# Side-chain swaps in a minibinder against a bacterial response regulatory domain

The target was a bacterial response regulatory domain-containing protein.

Target sequence: MKSILIVEDDSFLSDMYQTKFLSAGYDVRVADDGEQCLQALKDGFRPDVMLLDVVMPRMDGIELLAAVKKDDNFKNIPVILLTNLGQESDIKRGMEMGAVDYLVKAHFTPSEVARKVEEIMKTRG

Starting binder sequence: GKFPHSLLSKEQLEALMNKVKKFTPAQVQDAKDIVEGLSAKEVVAIIARYLSKEAGIPLDPSKYSDEDKEIIKQDLIDIMEEQLEEYAKEANQ

All structures and binding effects here, however plausible, were computed rather than measured.

## Binder helices 2 and 3 and their surroundings

Versus the starting binder, the first template, a design swapping Gln27 to Glu, Ile46 to Lys and Leu76 to Arg was predicted to bind about equally well. In a shifted pose, Glu27 left the target's Leu13, while Arg76 still lay against the target's Phe12. Lys46 traded broad packing for a salt bridge to the target's Asp15 and a hydrogen bond to its Gln18, so gains and losses may have cancelled. The template stayed.

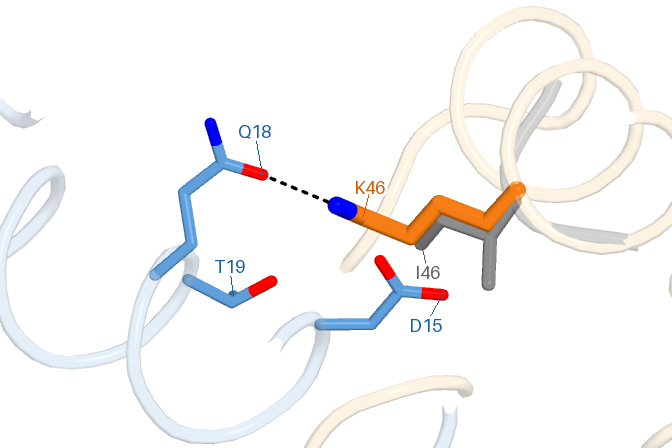
Ile46 to Lys near the target's Asp15, Gln18 and Thr19, with the old side chain gray, the new one orange and target residues blue. In every panel, a dashed line is a polar contact in that particular model; the text goes by what most predictions agree on, which may be fewer bonds.

Asp30 to Tyr, Ala31 to Tyr and Leu38 to Glu: predicted binding deteriorated sharply. Asp30, in helix 2, had hydrogen-bonded to the target's Tyr17 and Ala106 backbone, whereas Tyr30 only packed against its Leu13. Tyr31 moved from the target's Met16 to Asp10 and Phe12, and Glu38 from its Thr19 to Met16 and Ser111. The shift also broke the salt bridge from binder Lys19 to target Asp10.

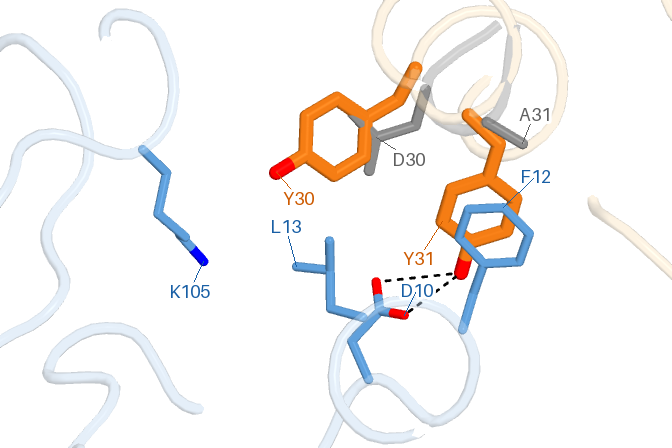
Asp30 to Tyr and Ala31 to Tyr, with the target's Asp10, Phe12, Leu13 and Lys105.

When the binder carried Ser9 to Thr, its computed affinity held roughly steady. Neither side chain made lasting target contact from this loop, and the swap was not kept.

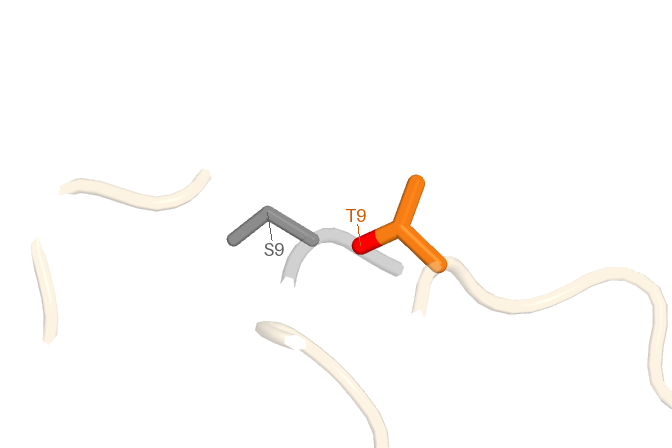
Ser9 to Thr, with no target residue close enough to draw.

With Phe23 to Gly, Asp30 to Tyr and Ile46 to Ala, the binder was predicted to bind far less tightly, and no reliable pose emerged. Phe23 and Ile46 had both packed against the target's Phe12, so shrinking them plausibly stripped its nonpolar cover, while Tyr30 again displaced a hydrogen-bonding aspartate.

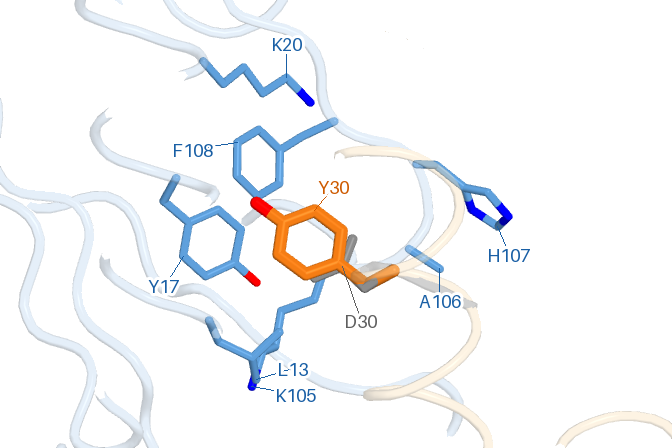
Asp30 to Tyr laid onto the earlier pose, near the target's Tyr17, Lys105 and Ala106.

Versus the template, Ile34 to Val, Ile46 to Leu and Leu76 to His gave much worse predicted binding and no dependable pose. The isoleucines had flanked the target's Met16, and Leu76 had touched its Phe12. Modest changes in shape and polarity may have added up, but their effects could not be separated.

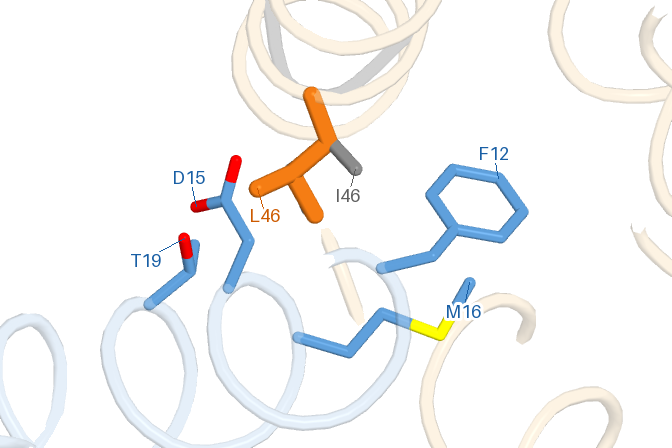
Ile46 to Leu laid onto the earlier pose, near the target's Phe12, Asp15, Met16 and Thr19.

## Around the target's Asp10 and Phe12

Phe23 to Tyr, Ala31 to Trp and Leu76 to Phe: predicted binding improved greatly, and this design became the template. Ala31 had reached only the target's Met16, but the broad tryptophan ring spanned its Phe12, Met16 and Pro110, probably burying more nonpolar surface. Phe76, in helix 4, kept the contact with target Phe12, while Tyr23 left that residue to pack on Leu13 and hydrogen-bond to Asp10. As the pose shifted, binder Gln27 gained hydrogen bonds to the target backbone at Lys105 and Phe108, and binder Asp30 lost its bond to target Tyr17. No single swap could be credited from this design.

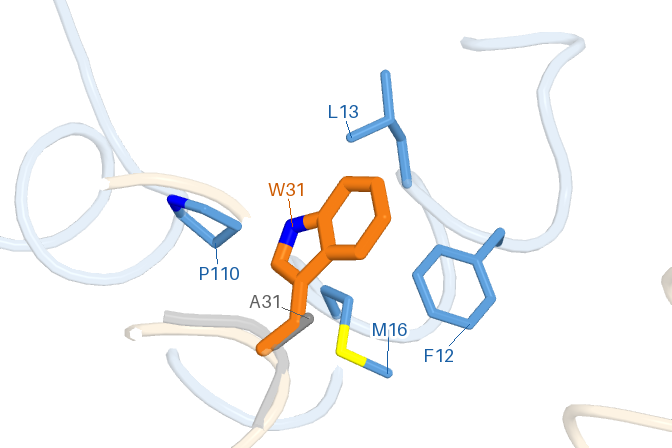
Ala31 to Trp, with the target's Phe12, Leu13, Met16 and Pro110.

When the binder carried Lys19 to Ser, its expected affinity fell. Serine still touched the target's Phe12 from helix 1 but could not form a salt bridge to its Asp10. Binder Lys22 picked up that pairing, apparently without making up the loss.

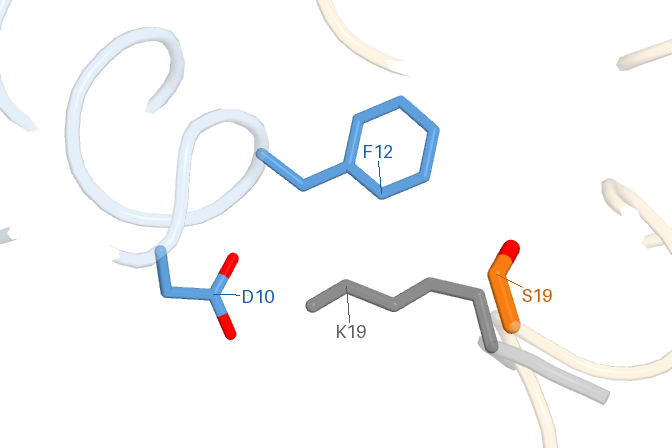
Lys19 to Ser beside the target's Asp10 and Phe12.

With Glu54 to Asn, the binder was predicted to bind more tightly, and the swap entered the template. Glu54, in helix 3, had hydrogen-bonded to the target's Ser11 but held a negative charge close to its Asp10. Neutral asparagine kept the Ser11 bonds and added the Asp9 backbone, probably while relieving repulsion. The backbone of binder Tyr50 also bonded to target Ser11, though Tyr23 lost its bond to target Asp10.

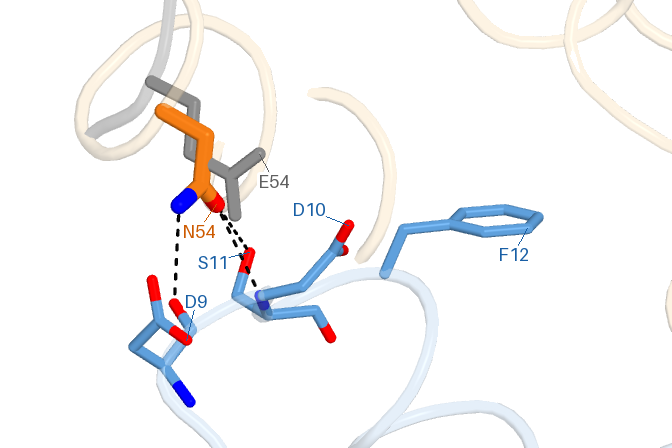
Glu54 to Asn beside the target's Asp9, Asp10, Ser11 and Phe12.

Versus this template, Asn54 to Leu was predicted to bind about as well. Leucine made no lasting target contact, giving up the bonds to the target's Asp9 and Ser11. This suggested that removing the charge had mattered more than forming those bonds. Asn54 was retained.

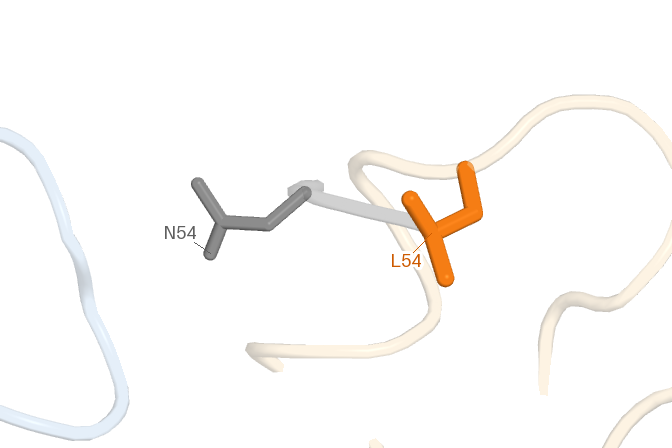
Asn54 to Leu, with no target residue close enough to draw.

## The face opposite the target's Phe12 and Asp15

Trp31 to Ala, Ile46 to Arg and Glu90 to Lys: predicted binding deteriorated. Ala31 kept only the target's Met16, losing Phe12 and Pro110. Arg46 gave up packing on the target's Phe12 and Met16 and hydrogen-bonded to its Thr19 and Asp15 backbone. Position 90 stayed clear of the target, so lost nonpolar packing was the likelier cause.

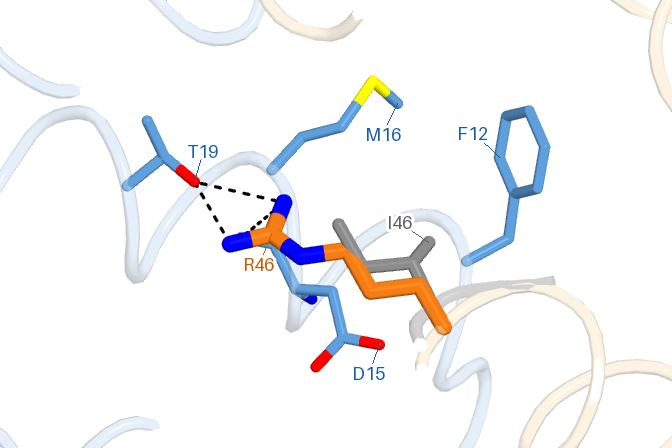
Ile46 to Arg, with the target's Phe12, Asp15, Met16 and Thr19.

When the binder carried Lys19 to Arg, Arg49 to Asn and Phe76 to Pro, its computed affinity fell steeply and its pose became uncertain. Arg19 preserved a positive charge, but Asn49 removed the one paired with the target's Asp15. Proline replaced a ring that had lain against the target's Phe12 and may also have distorted helix 4.

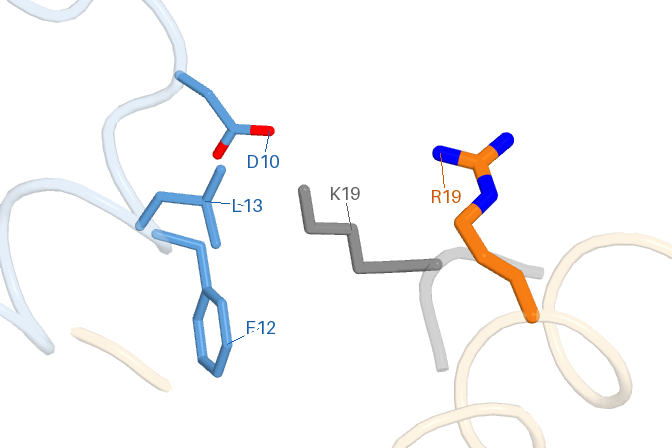
Lys19 to Arg laid onto the earlier pose, near the target's Asp10, Phe12 and Leu13.

With Lys19 to Ser, Val35 to Ala and Tyr50 to Arg, the binder was predicted to bind far less tightly, with no trustworthy pose. Ser19 alone had cost less, which implicated the other swaps as well. Val35 had only grazed the target's Met16, whereas Tyr50 had packed on its Phe12, where a charged group might fit poorly.

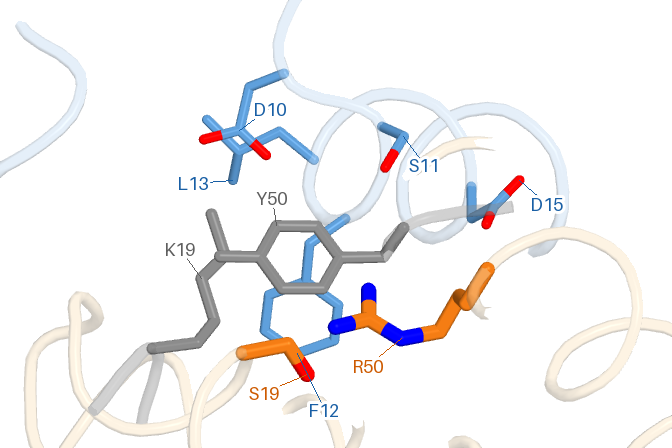
Tyr50 to Arg and Lys19 to Ser, near the target's Asp10, Ser11, Phe12 and Asp15.

## Binder helix 2 and the target's Lys105 to Pro110 stretch

Versus the template, Trp31 to Tyr, Leu38 to Phe and Lys53 to Glu gave far worse predicted binding. In a shifted pose, Tyr31 met the target's Asp10 and Leu13 instead of the patch tryptophan had covered, and binder Gln27 lost its bonds to the target backbone. Glu53 forfeited a salt bridge to the target's Asp32. Phe38 packed widely, from the target's Met16 to Pro110, but evidently did not compensate.

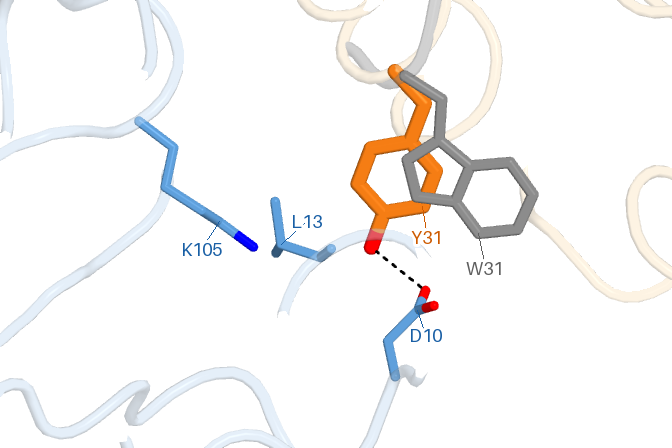
Trp31 to Tyr, with the target's Asp10, Leu13 and Lys105.

Gln27 to Arg, Ile46 to Val and Lys53 to Arg: predicted binding deteriorated sharply. Arg27 lay against the target's Leu13 rather than bonding to its Lys105 and Phe108 backbone. The shorter Val46 lost the target's Met16, and binder Trp31 lost its hold on target Pro110. Arg53 kept the salt bridge to target Asp32, making it the least likely cause.

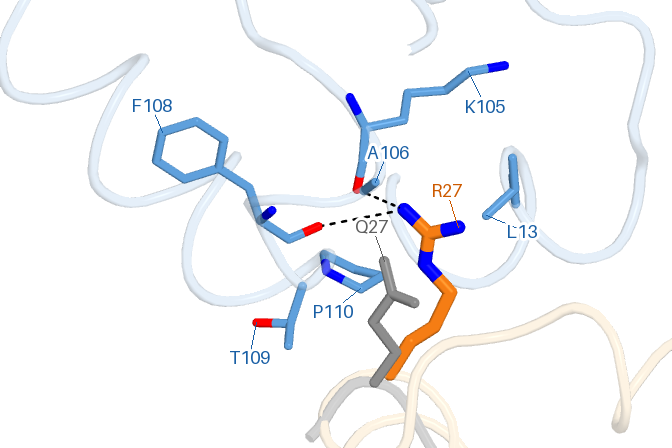
Gln27 to Arg, with the target's Leu13, Lys105, Phe108 and Thr109.

When the binder carried Trp31 to Ala alone, its expected affinity fell steeply. Alanine reached only the target's Met16, the pose shifted, and binder Gln27 lost its contacts with the target's Lys105, Phe108 and Thr109. The large ring therefore seemed both to pack and to hold helix 2 in place. The contacts did not clearly explain why this swap had cost less alongside Arg46 and Lys90.

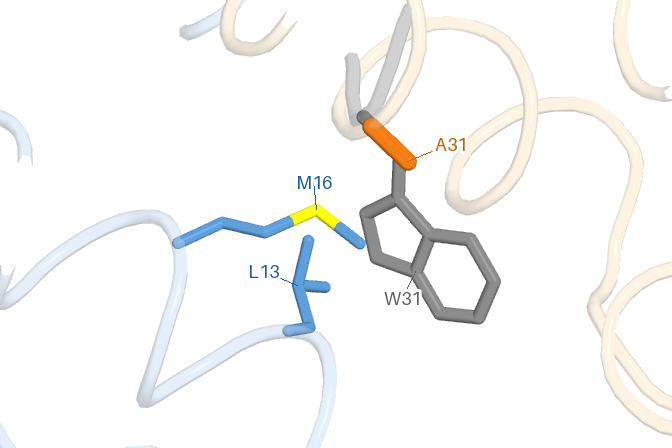
Trp31 to Ala, with the target's Leu13 and Met16.

With Ile34 to His, the binder was predicted to bind much less tightly. Isoleucine had packed against the target's Met16, Thr19, Lys20 and Pro110, and histidine kept only Met16 and Thr19. Binder Asp30 and Ile46 also lost packing, suggesting that a flat, polar ring fitted this site poorly.

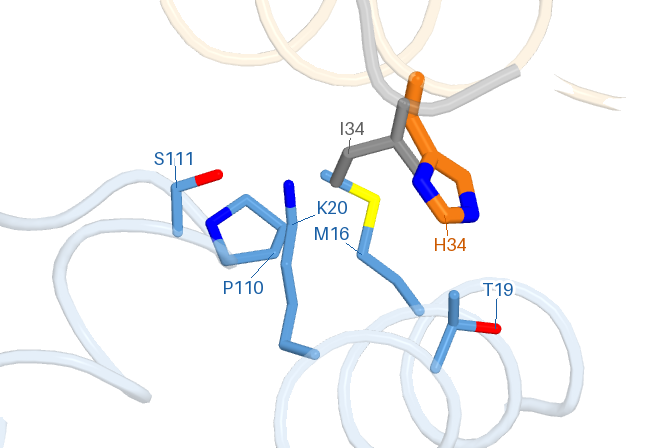
Ile34 to His, with the target's Met16, Thr19, Lys20 and Pro110.

Versus the template, Lys19 to Ala, Gln27 to Asn and Asn54 to Glu gave worse predicted binding. Ala19 lost the salt bridge to the target's Asp10. The shorter Asn27 still touched the target's Thr109 but missed the backbone bonds, and Glu54 restored a negative charge near the target's acidic loop. Any of these could have contributed.

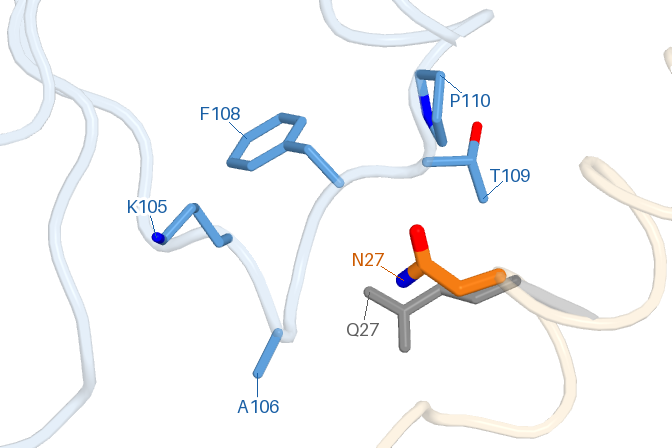
Gln27 to Asn, with the target's Lys105, Phe108 and Thr109.

## What the target wants from a binder

The best design carried Phe23 to Tyr, Ala31 to Trp, Leu76 to Phe and Glu54 to Asn. It was predicted to bind far better than the starting binder, with a confidently modelled interface.

Final binder sequence: GKFPHSLLSKEQLEALMNKVKKYTPAQVQDWKDIVEGLSAKEVVAIIARYLSKNAGIPLDPSKYSDEDKEIIKQDFIDIMEEQLEEYAKEANQ

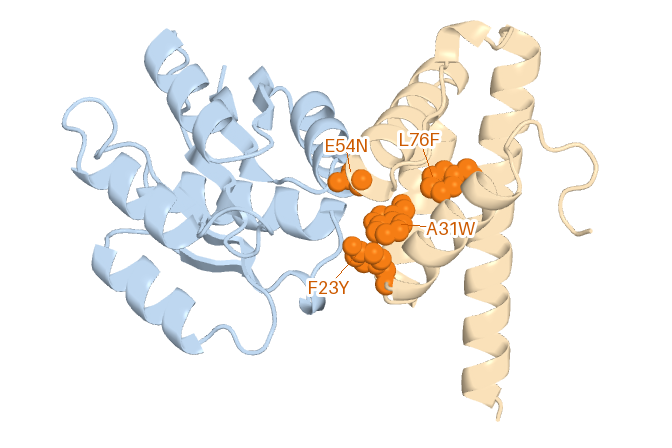
The final complex, with the target pale blue, the binder pale orange and the changed side chains as orange spheres.

The predictions favored nonpolar cover over the target's Phe12, Met16 and Pro110. Single swaps supported binder Trp31 and Ile34 most directly. Ile46, Tyr50 and Phe76 completed the cover, with Tyr23 on the target's Leu13, but these positions were varied only in combination.

Around that core, the predictions favored Lys19 opposite the target's Asp10 and an uncharged side chain at binder position 54. More tentatively, they favored positive residues at 49 and 53 for the target's Asp15 and Asp32, Gln27 for its Lys105 and Phe108 backbone, and Asp30 for its Ser111. They disfavored shrinking Trp31, putting a polar ring at 34, removing the charge at 19 and placing an acid at 54 near the target's Asp10.